The target is glutathione transferase, an enzyme that attaches glutathione to reactive compounds; the sequence used here may cover only one domain.

Target sequence: MTAHGMKLIGNENSACTRSVLMVLKEKNTPAEFVSIDLGTGAHKSDEHLSLNPFGKVPVLIHGDLTLYESQAINRYLEAILPGTSLIPQNPQDIARMDQWLSVDSSYFTPQAYALVWQKLFLPMYGGQTDQAAVKEAEEKLNAIYAAMDRAIGEEGRFLVGDSLSLADLAFVQYTDYILKAQSESIVFNYENVRRWWYGLTQRESYKDPLSVIL

Starting design, a 92-residue minibinder: SEAERELLKKAGSNPEAKEIVRDMYAVIREYERTGDLDQGVKDLLEFNSKVVRRFPNNEGNLEFGHFVIAKTLKLYPELHKKFIKQMPENLQ

Here is the predicted structure of the unmutated complex.
């Protein structure tokens, strides 16, 4: 199966969409992109629900395959695309990567979204930030970044082993939003996380993920 | 209205900023005419999406569009509340 005929349905500002764009960029693989207007609720239309019954972005269409969930999409892309592997080679490191992907889906992304909504987007539209909601999200995110700091270790650059993996890429886009929301202390109080982040910001997949859009 | 006039003054001579204000108040006038909260929210969501599509990130017009929404909706609390509630569902 080739990269030809690959179409990504998403939104340029969606963290999950951008996570897929980062993988495409790491693989040097362009894709047709269909932008869905999240502002009007197009992702909740009957048409989009026929592609993803949970009404979210991104969705990948490749040949007869229609696939939703950014982590599943990224695994598929890793399996079919040439280039540097984003999956560790040994079973224990694969398990550690999968553990981080679970942490991302179960704990990190929900709390990161809650924080970013309260501190960044809600004020943008004249809403009033719920400081109790902010405090709860920041406490939970702080615990996650503390765990990441321990896993990276003193001279480490990645969450798993000594090379970039899907685990690292899963945390990049919401970390970027958390920093824009001026909650940088829950990230940068951790020296190993600071080094990890700096390394990721040097990558072209972080700097220009949209460059893969045809 | 006085609120629209103040926003037009803040737009100055920028024709795109003036269009943002006039488009926002077209939505508001229709909402005032009909009292249709659900349609008003739909129209606001479309207005916001139009601003985002026409003025890419980091432009002054995008920031002005957000300011116009925030400032205007303080005057329409029911519309504001439902618009804010709908935005998180649309951003996921």
């Amino acid at each position: 199966m080739t990269a030809h005929g690959m179409k990504l349905i998403g939104n340029e500002n969606s963290a999950c969409t951008r996570s897929v764009l980062m993988v495409l960029k790491e693989k040097n693989t362009p894709a047709e992109f269909v932008s869905i207007d999240l502002g009007t609720g197009a992702h909740k239309s009957d048409e989009h629900l026929s592609l993803n019954p949970f009404g979210k972005v991104p969705v990948l269409i490749h040949g007869d395959l229609t696939l939703y969930e950014s982590q599943a999409i990224n695994r598929y892309l890793e399996a079919i695309l040439p280039g540097t592997s984003l999956i560790p080679q040994n079973p224990q490191d694969i398990a550690r990567m999968d553990q981080w992907l679970s942490v991302d889906s179960s704990y990190f992304t929900p709390q990161a979204y809650a924080l970013v909504w309260q501190k960044l987007f809600l004020p943008m539209y004249g809403g009033q930030t719920d400081q109790a909601a902010v405090k709860e999200a920041e406490e939970k995110l702080n615990a996650i970044y503390a765990a990441m700091d321990r896993a990276i270790g003193e001279e480490g650059r990645f969450l798993v082993g000594d090379s970039l993996s899907l685990a690292d890429l899963a945390f990049v886009q919401y970390t970027d939003y958390i920093l824009k929301a001026q909650s940088e202390s829950i990230v940068f109080n951790y020296e190993n996380v600071r080094r990890w982040w700096y390394g990721l910001t040097q990558r072209e997949s972080y700097k220009d993920p949209l460059s893969v859009i045809l | 209205s006085e609120a629209e006039r103040e926003l037009l003054k803040k737009a100055g001579s920028n024709p795109e900023a003036k269009e943002i204000v006039r488009d926002m108040y077209a939505v508001i006038r229709e909402y005032e005419r009909t009292g249709d909260l659900d349609q008003g929210v739909k129209d606001l969501l479309e207005f916001n999406s139009k601003v985002v599509r026409r003025f890419p990130n980091n432009e002054g017009n995008l920031e002005f569009g957000h300011f116009v929404i925030a400032k205007t909706l303080k005057l329409y609390p029911e519309l504001h509340k439902k618009f804010i509630k709908q935005m998180p569902e649309n951003l996921q």

The site has two sides. One presents the helical target residues Y113, W117, L122, M124 and Y125, followed by a loop at G126. The other is more polar and includes the target loop from D37 to G41, together with H43 and K56. The binder faces them with its helices 3, 4 and 5.

All structures here are computed, and changes in binding are judged by how a prediction model rates the interface, with no laboratory measurement. Each design is made from and compared with the parent sequence, the best one up to that point.

## Design 1: L44V/H66F

Binder L44, in helix 3, has no lasting contact with the target, while H66, in helix 4, rests against target M124 and Y125. The predicted effect of the pair is positive, and both swaps enter the parent sequence. V44 stays off the interface, and F66 keeps the histidine's partners. A nonpolar ring plausibly suits methionine and tyrosine better, but neither swap is tested alone.

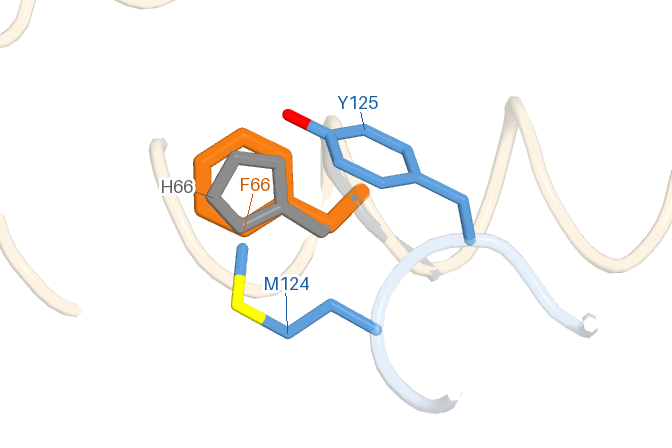
H66F beside target M124 and Y125, with the old side chain in gray, the new one in orange and target residues in blue. Only one of the repeated predictions is pictured each time, with dashes for its possible hydrogen bonds; the text follows the consensus of the predictions, so the two can differ.

## Design 2: F67L/H80L

In the binder, F67 of helix 4 makes no regular target contact, whereas H80 of helix 5 hydrogen-bonds to the backbone of target Y125 and lies against G126. With leucine at both positions, the modelled interaction gets weaker. L67 remains out of contact, and L80 only grazes the histidine's partners. The lost hydrogen bond is a likely cost, although F67L could also disturb the binder's own packing.

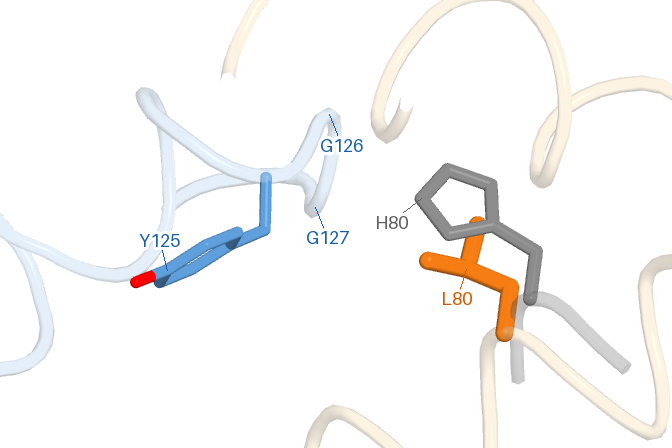
H80L with target Y125, G126 and G127.

## Design 3: K74E/M87H

Binder K74, in helix 4, just reaches target G126, and M87, in helix 5, lies against target W117 and Y125. This design is far less likely to bind, by the model, which finds no reliable placement for it. A polar histidine may fit poorly against the two aromatic rings, but the charge reversal at position 74 may contribute too.

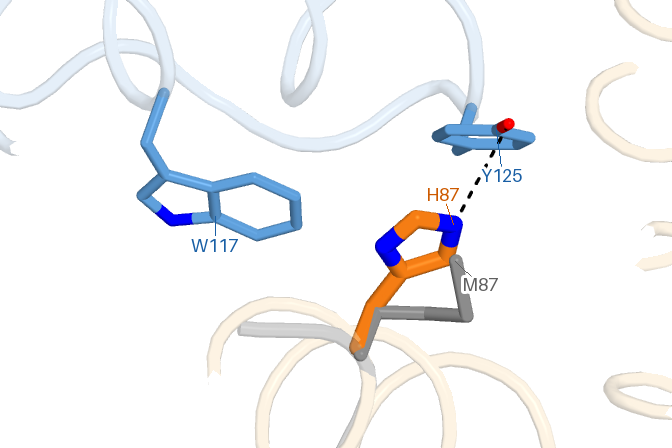
M87H with target W117 and Y125.

## Design 4: L91E

In the parent sequence, L91 of helix 5 contacts target F121. Glutamate here is predicted to be severely damaging. The resulting complex is too uncertain for contacts to be read; one reasonable explanation is the cost of bringing a charge against a nonpolar surface.

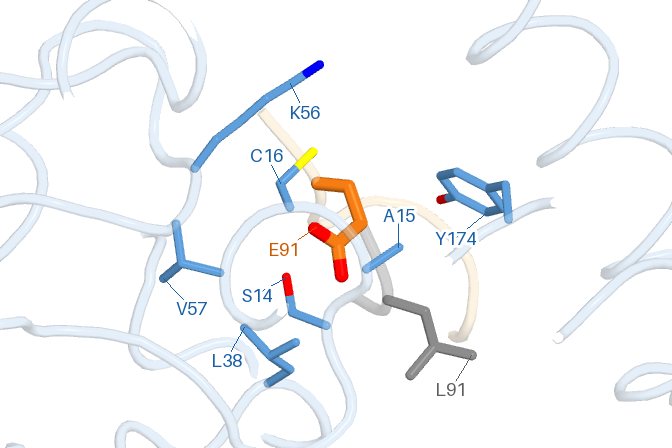
L91E laid onto the earlier design's pose, with target residues including C16, L38, K56 and Y174.

## Design 5: F83I

Binder F83, in helix 5, sits against target Y125. The predicted effect of isoleucine is negative, and the model no longer settles on a binding arrangement. The smaller, branched side chain probably cannot replace the broad surface that the phenyl ring offers the tyrosine.

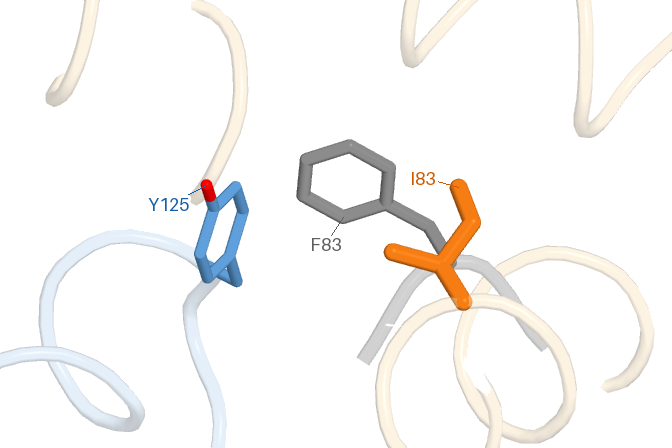
F83I with target Y125.

## Design 6: N48F

From helix 3, binder N48 both touches and hydrogen-bonds to target Y125. With phenylalanine, the modelled interaction gets much weaker. No dependable pose emerges, but the new side chain cannot form that hydrogen bond and may also be too bulky for the space.

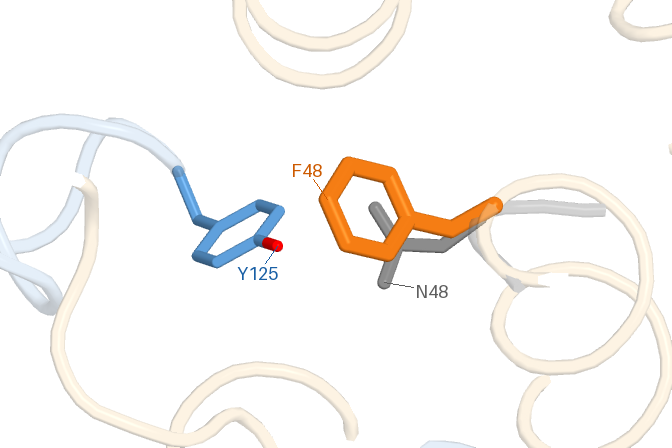
N48F superimposed on the earlier design's pose, beside target Y125.

## Design 7: P88Q

Binder P88, in helix 5, leans on target W117 and hydrogen-bonds through its backbone to target Y113. Glutamine is predicted to be highly advantageous and joins the parent sequence. Q88 keeps both interactions, and others appear nearby: binder I84 meets target W117, binder M87 meets target G39, and the backbone of binder Q92 bonds to target K56. Removing proline's backbone constraint may let the end of the helix settle more closely onto the site.

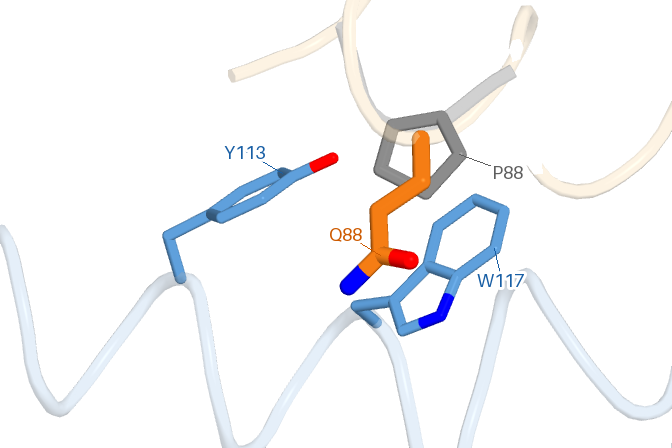
P88Q with target Y113 and W117.

## Design 8: H80V

Binder H80, which bonds to the backbone of target Y125 and touches G126, now changes alone. By the model, the valine design is much less likely to bind. V80 has no persistent target contact, and binder I69 loses target Y125, although binder N90 gains a hydrogen bond to the backbone of target L38. Together with design 2, this suggests that aliphatic side chains cannot stand in for the histidine's polar contact.

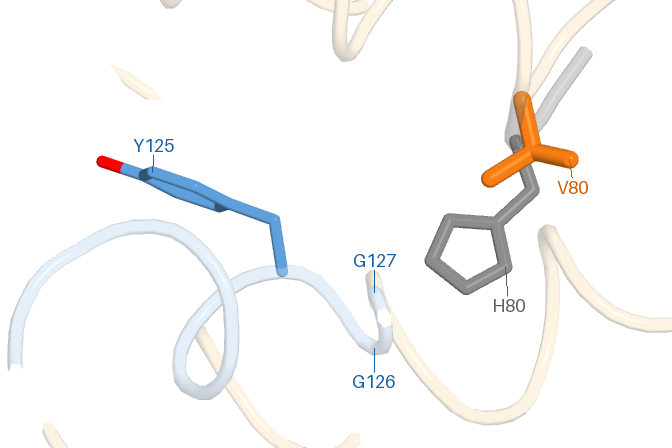
H80V with target Y125, G126 and G127.

## Design 9: E46N/Q88V

Binder E46, in helix 3, touches target T40 and lies near the like charge of target D37; binder Q88 engages target Y113 and W117. The predicted effect is strongly negative. N46 hardly reaches T40, while V88 retains the glutamine's contacts. Binder L91 gains target W117, but binder I84 and M87 lose the contacts acquired in design 7, and binder Q92 loses a backbone bond to target Y113. Valine, like proline, is a poor fit for helices and may unsettle this segment, though a cost from E46N cannot be excluded.

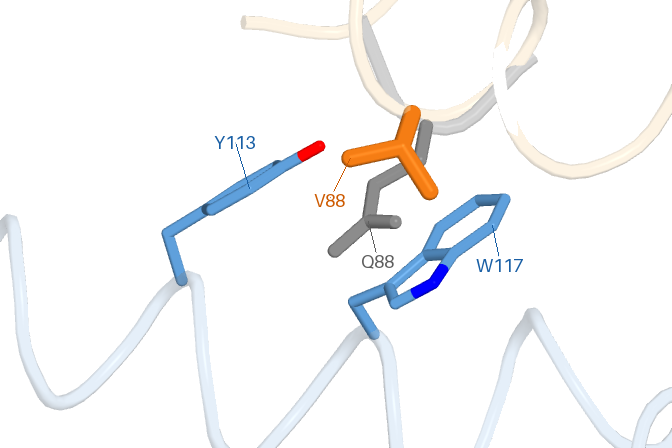
Q88V with target Y113 and W117.

## Design 10: L45Y/A70S

Binder L45, in helix 3, rests on target T40, and A70, in helix 4, on target Y125. Together the swaps are predicted to be very damaging. Y45 lies against target D37 and G39, and S70 only skims target M124, Y125 and G126. Helix 5 gains some contacts and loses another, while binder E46 leaves target T40 and binder S49 loses its hydrogen bond to target D37. The larger tyrosine may displace helix 3, and serine may suit the target's aromatic ring less well than alanine.

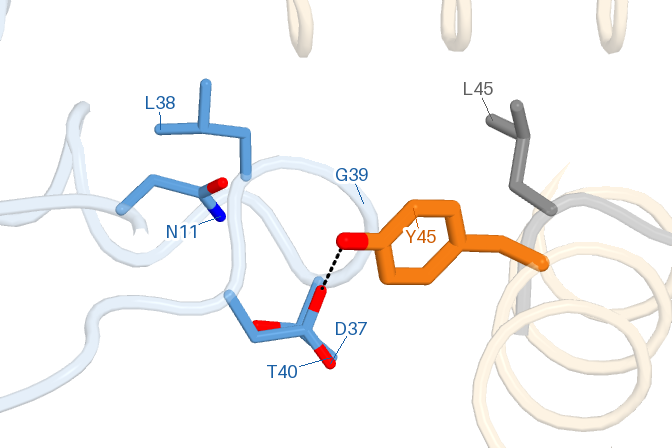
L45Y with target N11 and D37 to T40.

## Design 11: I84L/M87L

In binder helix 5, I84 contacts target W117 and L122, and M87 contacts target G39, W117 and Y125. The modelled interaction gets stronger, and both leucines are carried forward. Their partners are unchanged except that L87 no longer reaches G39, so the contacts alone do not explain the gain. Leucine's shape or its preference for helices may help at either position.

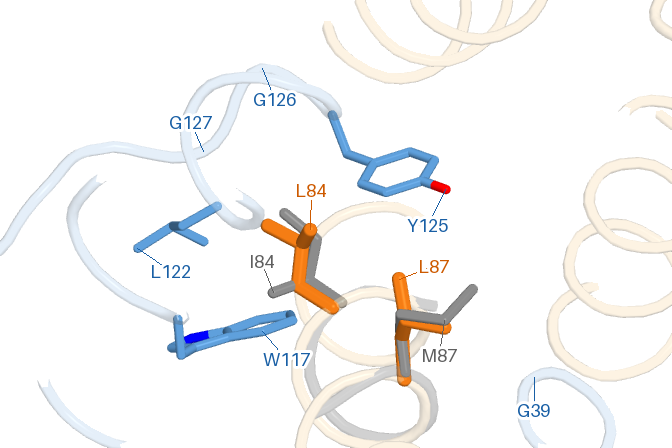
I84L/M87L with target residues including G39, W117, L122 and Y125.

## Design 12: F66P/L87I

Binder F66 lies on target M124 and Y125, and binder L87 on target W117 and Y125. The double swap leaves the design less likely to bind, by the model. Both new residues keep those partners, and binder L84 adds target Y125. The cause may instead lie in the binder's helices, since proline tends to break them and isoleucine favors them less than leucine does.

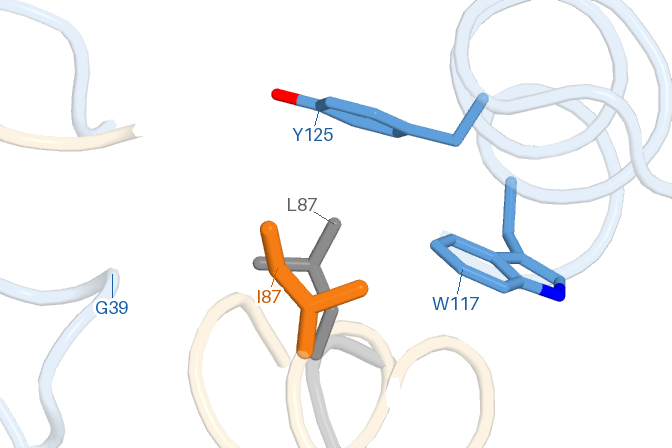
L87I with target G39, W117 and Y125.

## Design 13: A70K/L84I

Binder A70 touches target Y125, while L84, here returned to its starting identity, touches target W117 and L122. This pair has a negative predicted effect. K70 contacts target Y125 and G126, I84 keeps the leucine's partners, and binder L91 loses target Y113. Lysine may crowd a spot suited to a small residue, or the reversion may undo part of the gain in design 11.

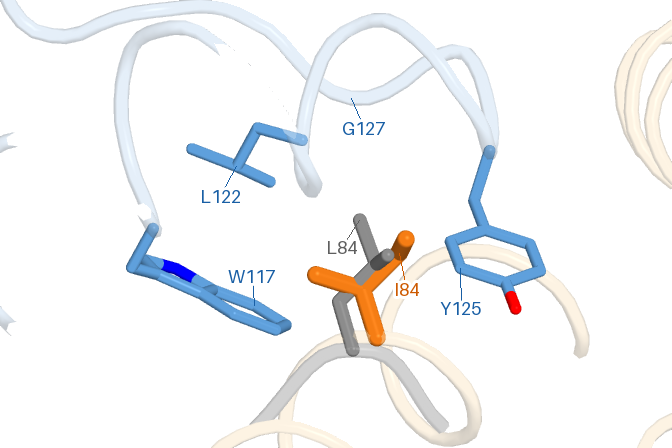
L84I with target W117, L122, Y125 and G127.

## Design 14: N48V

Valine replaces binder N48, the hydrogen-bonding neighbor of target Y125. The swap is predicted to be damaging. V48 still touches the tyrosine but makes no bond; binder I69 loses its contact with that ring, and binder K74 gains target G126. Since both a small and a large nonpolar replacement fare worse, the asparagine's hydrogen bond probably matters.

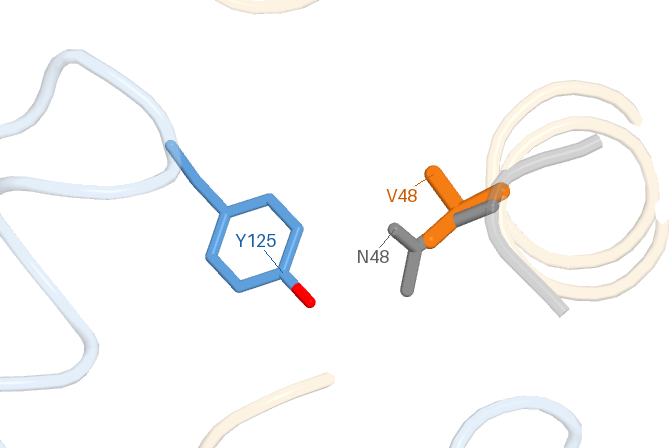
N48V with target Y125.

## Design 15: F66Y/Q88K

Binder F66 contacts target M124 and Y125, while binder Q88 lies against target Y113 and W117, with a backbone bond to the former. The predicted effect is roughly neutral, and the parent sequence is retained. Y66 and K88 reproduce all these contacts. Position 66 seems to accept either ring, and position 88 another long, helix-compatible side chain, although opposing effects could cancel.

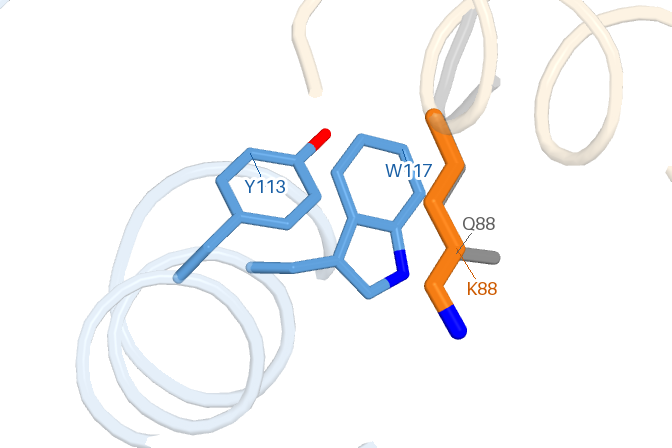
Q88K with target Y113 and W117.

## Design 16: S49L

Binder S49, in helix 3, hydrogen-bonds to target D37. Leucine makes the modelled interaction weaker. L49 rests against target D37 and T40 without that bond, and the salt bridge from binder R53 to D37 also disappears. Nonpolar contact appears to be a poor exchange for the aspartate's polar partners.

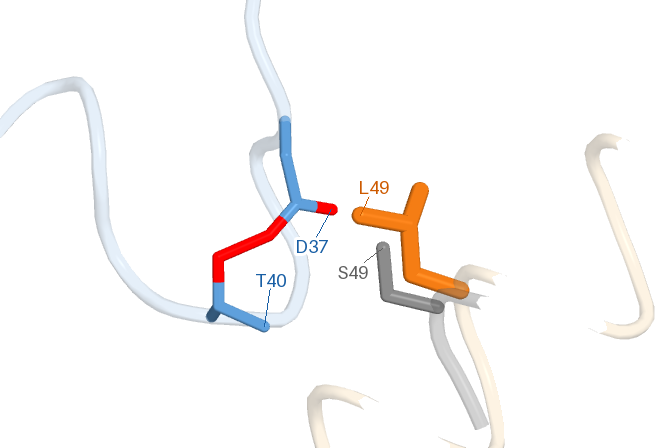
S49L with target D37 and T40.

## Design 17: L45K/L91A

Binder L45 touches target T40, and binder L91 now sits against target L38 and Y113. By the model, this design is far less likely to bind. K45 keeps T40, but A91 reaches only Y113. Binder N90 stops packing against target G39 and binder Q92 loses its backbone bond to target Y113, though binder K74 gains target G126. Shortening residue 91 may loosen the binder's end, with the new charge at 45 a possible further cost.

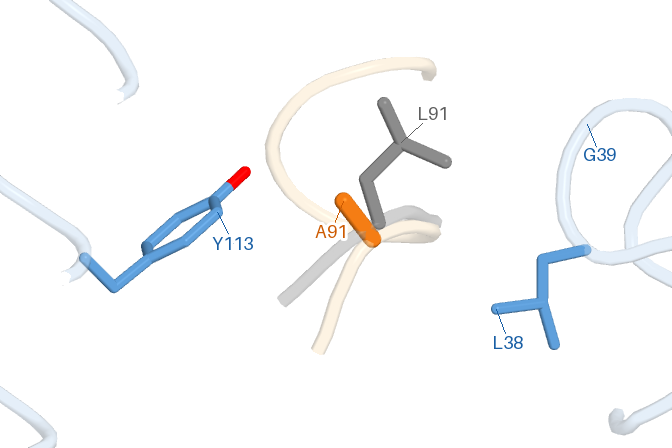
L91A with target L38, G39 and Y113.

## Design 18: E46T

Binder E46 lies against target T40, close to the negative charge of target D37. Threonine is predicted to be tolerated, with little change, so the parent sequence stands. T46 removes the charge pairing but only brushes T40. The two effects may offset each other, or the position may simply contribute little.

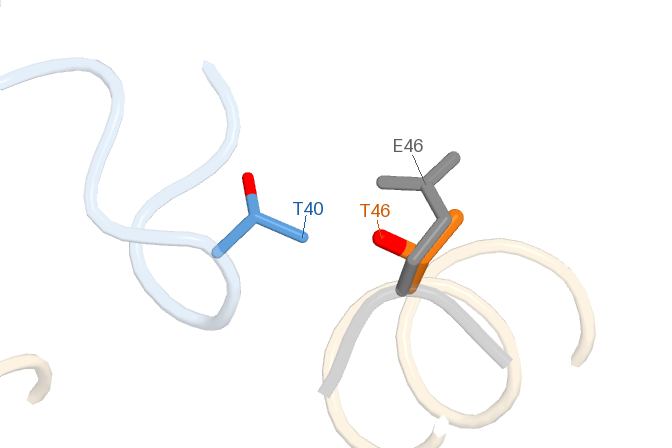
E46T with target T40.

## The final sequence and the target's preferences

The best overall is design 11, which carries L44V/H66F/I84L/M87L/P88Q. It is far more likely to bind than the starting design, by the model, and its interface is predicted with confidence.

Final sequence: SEAERELLKKAGSNPEAKEIVRDMYAVIREYERTGDLDQGVKDVLEFNSKVVRRFPNNEGNLEFGFFVIAKTLKLYPELHKKFLKQLQENLQ

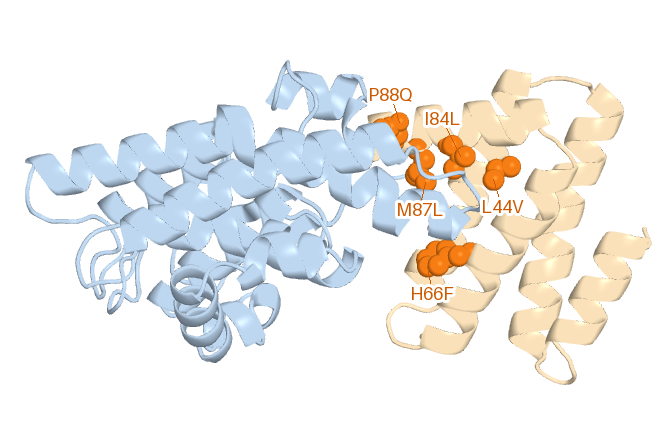
The final complex, with the target in pale blue, the binder in pale orange and side chains that differ from the start as orange spheres.

The predictions favor a binder that surrounds target Y125 with nonpolar side chains while supplying specific hydrogen bonds. Binder F66, I69, A70, F83 and L87 provide the surface, and N48 and H80 provide the bonds. Along target W117, L122 and Y113, they favor leucines at binder positions 84 and 87, assessed as a pair, and a long, helix-compatible residue such as glutamine at 88. On the other side, binder L91 spans target L38 and Y113, binder L45 covers target T40, and binder S49 and R53 give target D37 polar partners. Binder position 46 accepts threonine as well as glutamate.

The single swaps argue against nonpolar replacements at binder positions 48, 49 and 80, isoleucine in place of the ring at 83, proline at 88 and a negative charge at 91. Less directly, the paired swaps discourage proline at 66, valine at 88, and polar or charged residues at 45, 70 and 87.